Fitting a helical minibinder to a DinB-like protein

A surface crowded with charged side chains poses an awkward chemical problem: covering it displaces water, and the binder must offer something in return. This site on a DinB-like domain-containing protein mixes glutamates, aspartates and arginines with small nonpolar patches. The binder facing it is a 70-residue minibinder with two helices.

Target sequence: MTDTAPRTPADAVTAMVDHVLTLAATWPNWDGKLAHVDDRVYTPHKAIRRVADHLIDHLAELEARLAGEEPRPDHWHASTVTTEADLAPFTPQDFDEARSRLTRLARIWANRLDALSDDQLDDSPGEGWSFRELAHHLEGSTYYADAVGDLS

Starting binder sequence: QLSAAERALARLAERFDDEMDAFRRLISILRRNAGSGSGDDAYTAAKELKKERERSFFRMMERLRRRLRQ

Backbone model:
Amino acid sequence: MTDTAPRTPADAVTAMVDHVLTLAATWPNWDGKLAHVDDRVYTPHKAIRRVADHLIDHLAELEARLAGEEPRPDHWHASTVTTEADLAPFTPQDFDEARSRLTRLARIWANRLDALSDDQLDDSPGEGWSFRELAHHLEGSTYYADAVGDLS
Amino acid sequence: QLSAAERALARLAERFDDEMDAFRRLISILRRNAGSGSGDDAYTAAKELKKERERSFFRMMERLRRRLRQ
């Protein structure tokens, strides 16, 4: 039996998404009660959009750096403000859509990260994160799903 | 003068527009990184994902409209 190696950056992003989707599979049971964490409000829909927006925005950051361009502020508007759309019930169809979206985003991330050498992953652009550090930062996106939690 | 329901629908539409802008930028960069004349899996996957989000937006708008009528 081989020893368990440290998680690669790609595996870290994949594991984060798997964790989110494990929780989200229980969210059709959500009764509409708002989750209060750190002076923020979360719902199943809000949690999914916060995770997805982080994956999209940071992927754009990674790709810009790979193209030799300065990363620009994202124009995504994953606002911390809860909206009426965030309050909607979370149906089995909503879960299917969230699973498809997050799984595809994780696959894109894994494809792009696995193509990088260790030198590329650890190259630090002065004040910013290396790509290895960015992948670690994305692991923190489980926070949004953990706020809603396991509703089985 | 817009109703609360109309304002909620307008906010959803605005967020959708912002998300589509984010996808357009991401797809453009991925195309440049994929090289001349061919796509890779990431570029293709991002385009497919944007199409799926466009379709889901119609469902989200319709559900929100029905919910707010009640």

All structures and binding changes described here are computed predictions, not measurements. Each trial makes replacements in the working design, meaning the best binder so far, and is compared with it. Residues belong to the binder unless marked as the target's.

What happens when A4R and R11Q are made near the start of the first helix? Predicted affinity rises. A4 has no stable partner, whereas the longer, positive arginine forms a salt bridge with target E84. R11 only grazes that glutamate, and the glutamine replacing it rests against target T83. Elsewhere, E52 loses its hydrogen bond to target S100 and its salt bridge to target R104. A better placed positive charge may outweigh those losses, though neither replacement is tested alone. Both enter the working design.

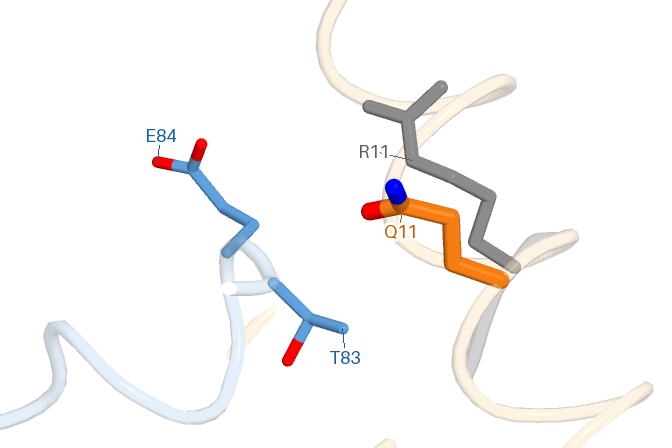
R11Q is shown beside target T83 and E84, with the old side chain gray, the new one orange and target residues blue. Here and below, any dashes link polar atoms that lie close in one sampled model; the text follows the consensus of the predictions, so the two can differ.

How does the binder respond to R15F in the first helix and A45D in the second? The pair is predicted to impair binding. Phenylalanine removes a positive charge near target R49 and still lies against it, but cannot make the arginine's hydrogen bonds to target S79 and the backbone of target V81. D45 keeps the contact with target I108 and adds a salt bridge to target R107. Farther along, L64 and L68 lose contact with target A85 and E84, respectively. The losses plausibly outweigh the better charge matching, and the pair is dropped.

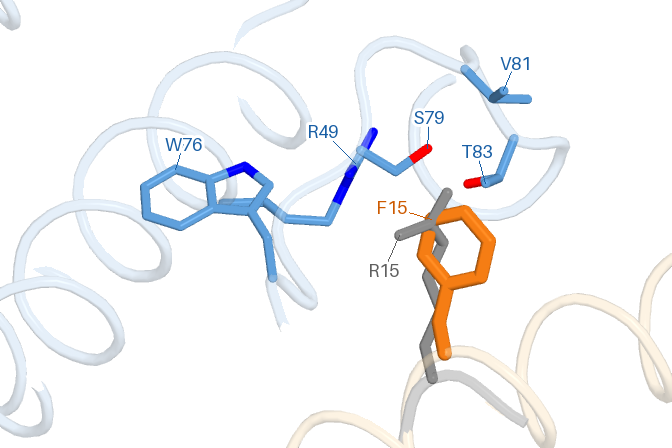
R15F is shown with target R49, S79, V81 and T83.

What do A22R, S38E and A46Y do together? Predicted affinity falls sharply. A22 lies against target W76, while R22 forms salt bridges with target D53 and D57. E38, like the serine, has no steady partner. Where A46 hardly reaches target I108, tyrosine presses against target L59, E63 and I108 and hydrogen bonds to that glutamate. Meanwhile N33 loses its own hydrogen bonds to target E63. The larger side chains may disturb an existing fit despite their new contacts. None is kept.

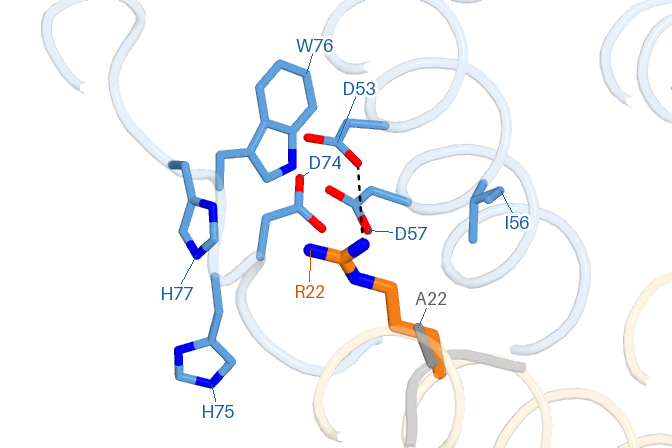
A22R is shown among target D53, I56, D57 and W76.

What follows from combining R25F, I29V and G39A? This set is predicted to improve binding. R25, in the first helix, sits close to the like charge of target R72. Phenylalanine removes that repulsion and spreads its ring across target A60, A64, R72 and H75. V29 keeps the isoleucine's contacts with target E63 and A64, and A39 brushes target R112 where glycine had no partner. R15 also gains a salt bridge to target D53. Position 25 offers a plausible explanation, but the credit belongs to the set, and all three are carried forward.

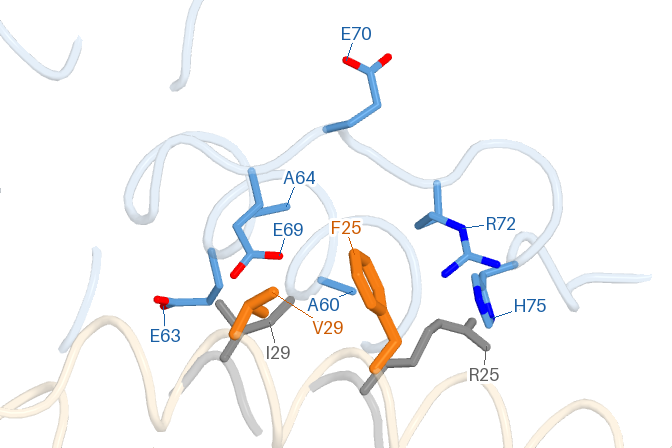
I29V and R25F are shown with target A60, E63, A64, R72 and H75.

How do R15H and L49F fare? They are predicted to be very damaging. The shorter histidine gives up the salt bridge to target D53 and only skims target R49 and S79. In the second helix, F49 meets target R101, R104 and L105, just as leucine does. However, V29 leaves target A64 and N33 loses its hydrogen bonds to target E63, suggesting that the effects spread along the interface. The working design stands.

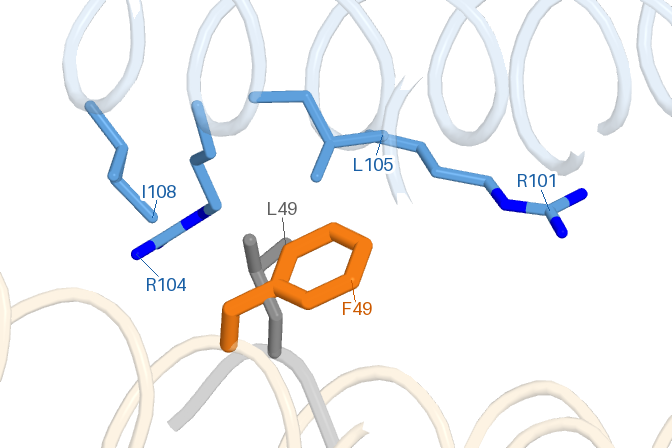
L49F is shown against target R101, R104, L105 and I108.

What do R15F and A45D do in the current working design? Here they are predicted to be tolerated, with affinity about unchanged. F15 trades the salt bridge to target D53 for packing against target R49, S79 and T83, and D45 again pairs with target R107. L12 gains contact with target A85 as M60 loses it. The arginine being removed has different partners this time, which may be why the same pair fares differently. With no clear gain, it is not adopted.

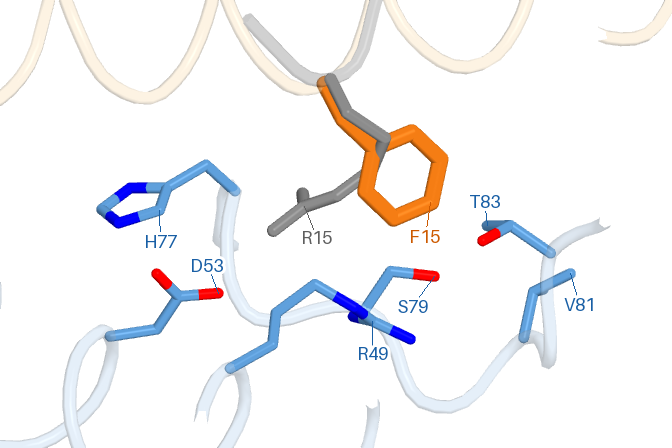
R15F is shown with target R49, D53, S79 and T83.

What is the effect of D18N, L49F and R53I? Predicted affinity is lower. Position 18 stays at the fringe, moving from faint contact with target H77 to faint contact with target H75. F49 retains the leucine's neighbors, and I53 stays against target R101 without the repulsion between two arginines. Yet R15 now lies near that same target arginine and loses its bridge to target D53, while M60 leaves target A85 and A88. Relief in one place seems to come with costs in others, and the set is discarded.

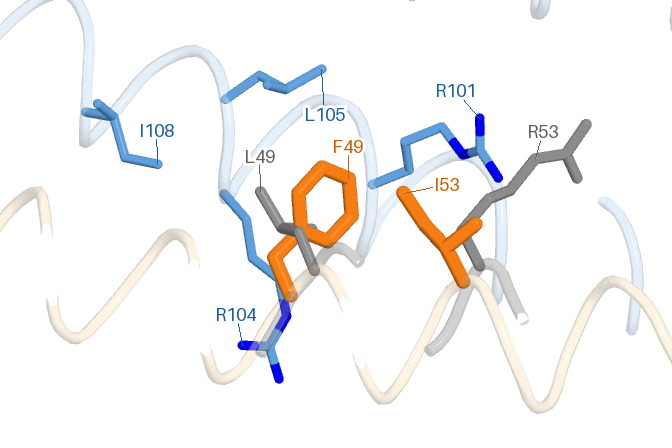
L49F and R53I are shown beside target R101, R104, L105 and I108.

What if L26K and R32F are placed in the first helix? They are predicted to impair binding severely. The variant has no reliable modelled placement, so only the old contacts can guide us. L26 nestles against target L59, A60 and E63, and R32 forms a salt bridge with target E69. Lysine would bring a charge onto a partly nonpolar patch, and phenylalanine cannot replace an ion pair. Either could be costly, and neither is retained.

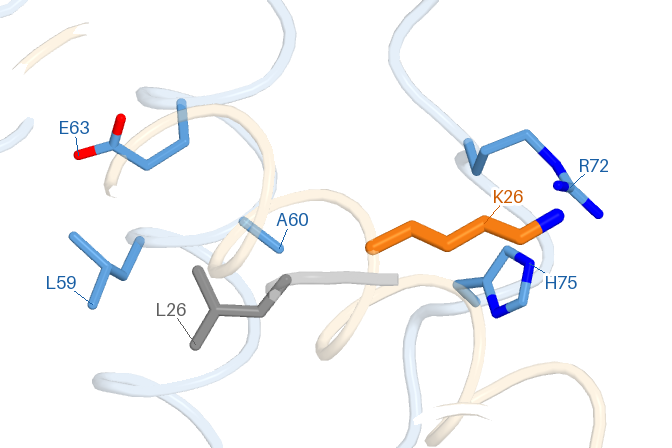
L26K is overlaid on the earlier design's pose near target L59, A60 and E63.

Where do L30Q, E48L and L64V lead? Predicted affinity is much lower. Q30 still lies against target E63, and position 48 remains only just in reach of target R104. The shorter V64 keeps target A85 but loses target E84. Elsewhere, E19 parts from target H77 and M60 from target A88. These modest changes do not readily explain so large a fall. The working design is unchanged.

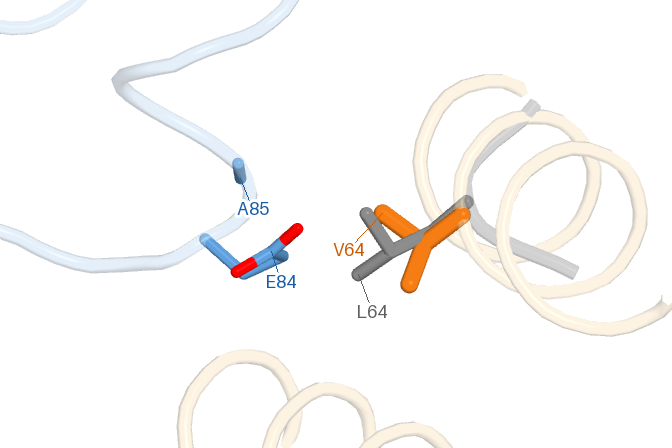
L64V is shown next to target E84 and A85.

What comes of exchanging two leucines for charged residues, with L30K and L49D? Predicted affinity falls steeply, and no dependable bound arrangement emerges. L30 normally rests on target E63, and L49 on target R101, R104 and L105. The new charges look complementary, but glutamate and arginine also have hydrocarbon stems, which may be what the leucines use. An opposite charge nearby need not repay the cost of removing water from a charged group. Both leucines stay.

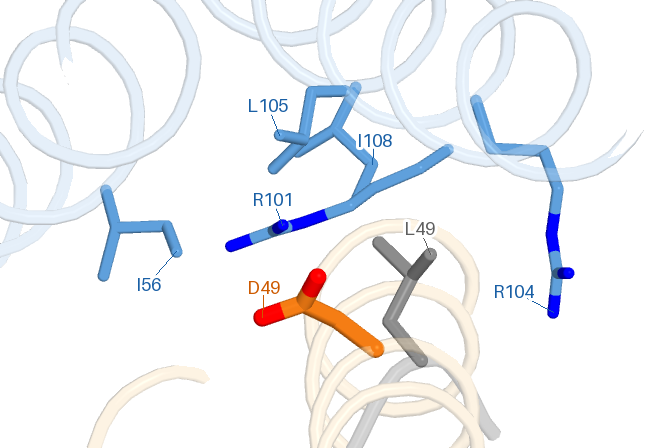
L49D is superimposed on the earlier design's pose beside target R101, R104, L105 and I108.

How does the design respond to F25Y, E48Q and R59F? The combination is predicted to be highly damaging, and its position on the target is too uncertain to describe new contacts. Tyrosine adds a hydroxyl to a ring that sits against target A60, A64, R72 and H75. E48 has only a glancing contact with target R104, while R59F removes the charge that pairs with target E97. That lost pairing is a reasonable suspect, but the effects cannot be separated. All three are set aside.

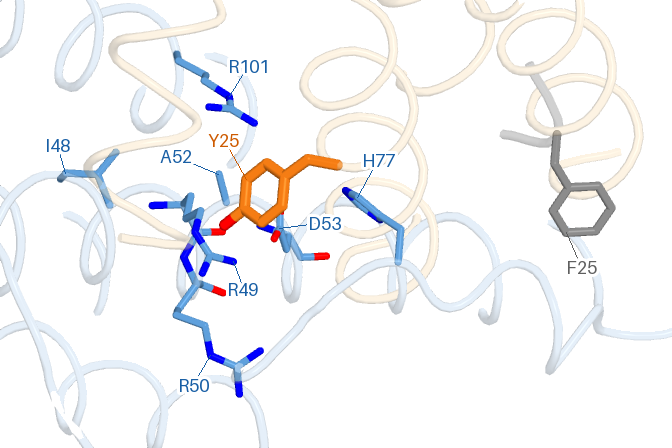
F25Y is laid onto the earlier design's pose, with target R49, D53, H77 and R101 among the residues drawn.

What changes with F23Y and R67E? Predicted affinity stays about level. Tyrosine covers target I56 as phenylalanine does, so this spot appears to have room for a hydroxyl. Near the end of the second helix, R67 makes a salt bridge and a backbone hydrogen bond with target E84, whereas E67 finds no lasting partner. Those interactions may be dispensable, or the tyrosine may offset their loss. The working design keeps F23 and R67.

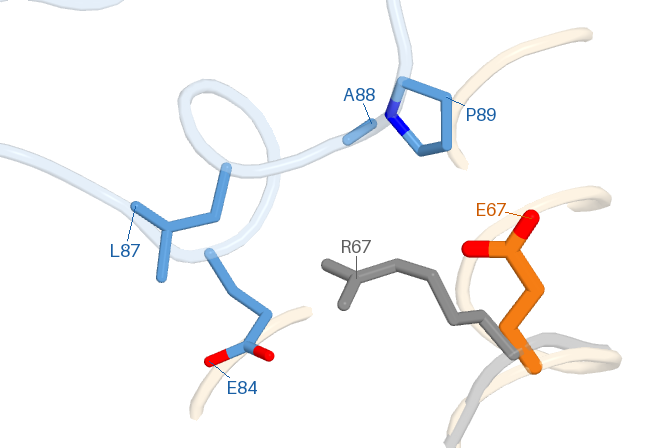
R67E is shown with target E84, L87, A88 and P89.

What results from A8G, L30K and L49I? They are predicted to impair binding greatly, leaving no trustworthy model of the complex. Glycine removes the methyl group that touches target E84 and tends to loosen helices. Lysine again replaces the leucine against target E63. Isoleucine remains nonpolar but branches closer to the backbone, which could alter the fit against target R101, R104 and L105. Any of these might contribute, and none goes forward.

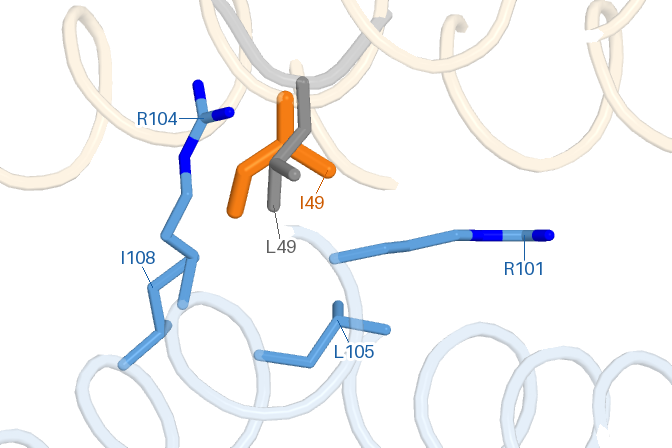
L49I is overlaid on the earlier design's pose with target R101, R104, L105 and I108.

What happens with an aromatic ring added to each helix, through L26F and A45F? Predicted affinity is far lower. F26 keeps the leucine's partners, target L59, A60 and E63. A45 touches only target I108, but F45 also reaches target I56, R101, R104 and L105. The binder shifts, separating R4 and A8 from target E84 and Q11 from target T83. Extra bulk in one region seems to pry away another, so the pair is rejected.

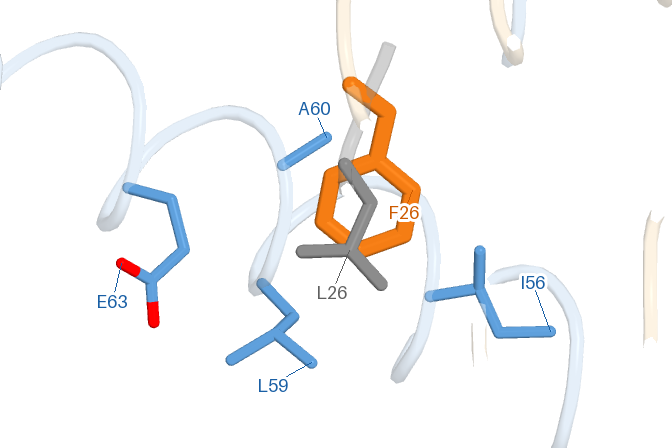
L26F is shown against target I56, L59, A60 and E63.

How do A22V, F25M and R63I compare with the working design? They are predicted to be strongly damaging. Position 22 moves from target H77 to target I56 and A60. Methionine touches only target E63, giving up the ring's broad footprint. I63 has no steady contact, whereas arginine bonds to target D94 and the backbone of target P89. Lost packing on one helix and lost polar links on the other may both matter. These replacements are left behind.

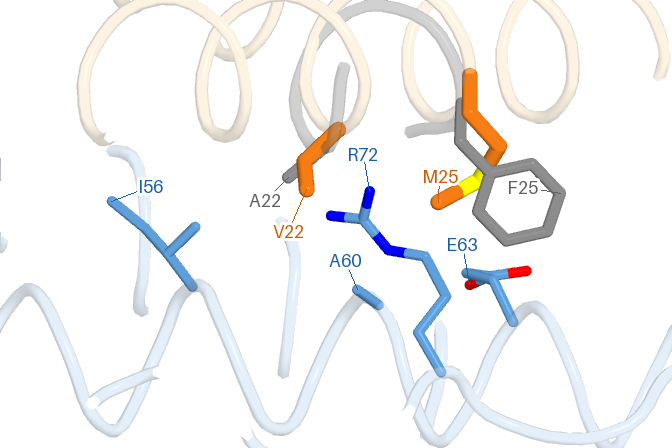
F25M and A22V are shown near target I56, A60, E63 and R72, with the old binder laid onto the new pose.

What about F25T with A39V? The pair is predicted to be tolerated, with little change in affinity. Of the ring's partners, threonine keeps only target R72, and V39 grazes target R112 as alanine does. N33 loses its hydrogen bonds to target E63, but D21 gains a salt bridge to target R72 and the S38 backbone bonds to target N111. These new links may compensate, so a ring at position 25 does not appear essential. F25 and A39 remain in the working design.

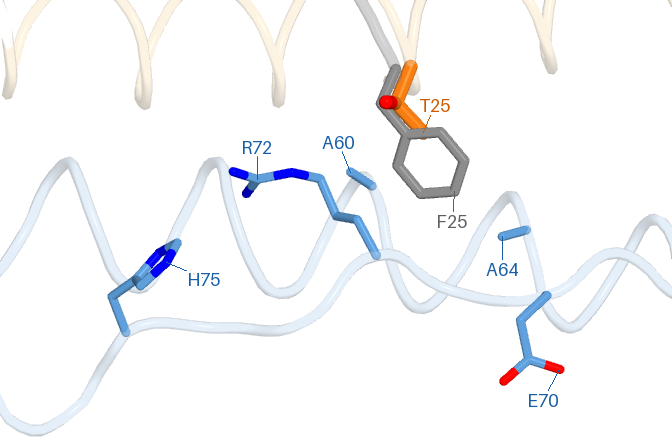
F25T is shown among target A60, A64, R72 and H75.

What do F25E and L26W bring? Predicted affinity falls. E25 lies against target R72 without forming a salt bridge and loses the ring's other contacts. Tryptophan keeps the leucine's partners and extends to target L105 and I108, while N33 loses its hydrogen bonds to target E63. The preceding trial absorbs similar losses, so the new charge, the added bulk or a lack of compensating bonds may make the difference. Neither replacement is taken up.

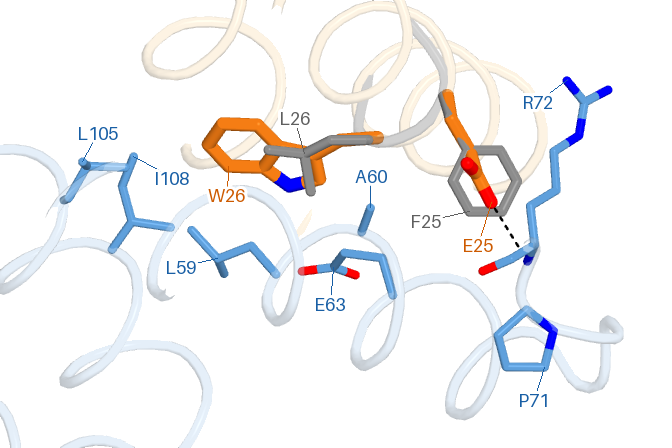
L26W and F25E are shown with target L59, A60, E63, R72, L105 and I108.

How do E48Y and R53L affect the design? They are predicted to impair binding heavily, and the variant cannot be placed with confidence. In the working design, E48 scarcely meets target R104, and R53 lies against target R101 despite their like charges. Removing that repulsion might seem helpful, and the old contacts do not explain the outcome. Both original residues are retained.

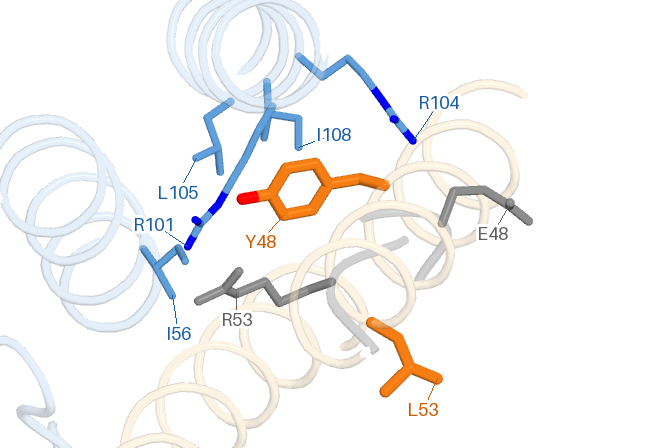
E48Y and R53L are superimposed on the earlier design's pose near target R101, R104, L105 and I108.

The best design overall comes from the fourth trial and carries A4R, R11Q, R25F, I29V and G39A. Its predicted affinity is much higher than that of the starting binder, and its interface is modelled with confidence.

Final binder sequence: QLSRAERALAQLAERFDDEMDAFRFLISVLRRNAGSGSADDAYTAAKELKKERERSFFRMMERLRRRLRQ

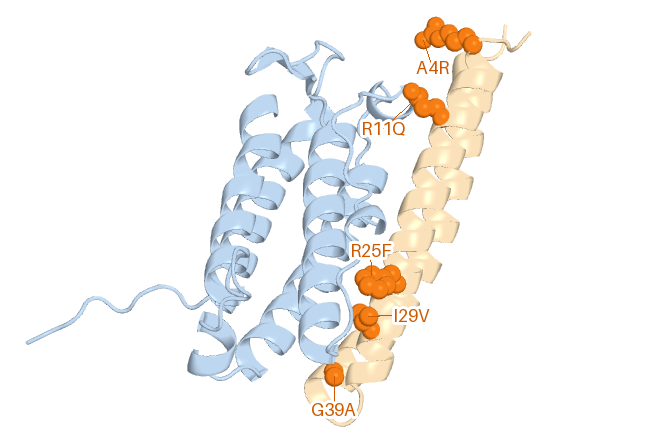
The whole final complex is shown with the target pale blue, the binder pale orange and the side chains that differ from the start as orange spheres.

Against this target, the predictions favor a nonpolar center of moderate bulk. This means an aromatic residue at position 23 against target I56, with L26, V29 and L30 over the patch formed by target L59, A60, E63 and A64. On the second helix, it means a compact residue at position 45 beside target I108 and leucine at position 49 against target R101, R104 and L105. Phenylalanine suits position 25, although threonine is tolerated alongside A39V.

Around that center, the favored design pairs arginines with target acids: R4 with target E84, R15 with target D53, R32 with target E69, R59 with target E97 and R63 with target D94. Neutral Q11 and N33 supply hydrogen bonds. Not every link is indispensable, since R15 and R67 can each be replaced in at least one combination at little predicted cost.

The predictions argue against charged or polar replacements for leucines 26, 30 and 49, and against large rings at positions 26, 45, 46 and 49, although every such warning comes from replacements made in groups. They favor keeping both helices seated along their length over adding local contacts that disturb the rest of the interface.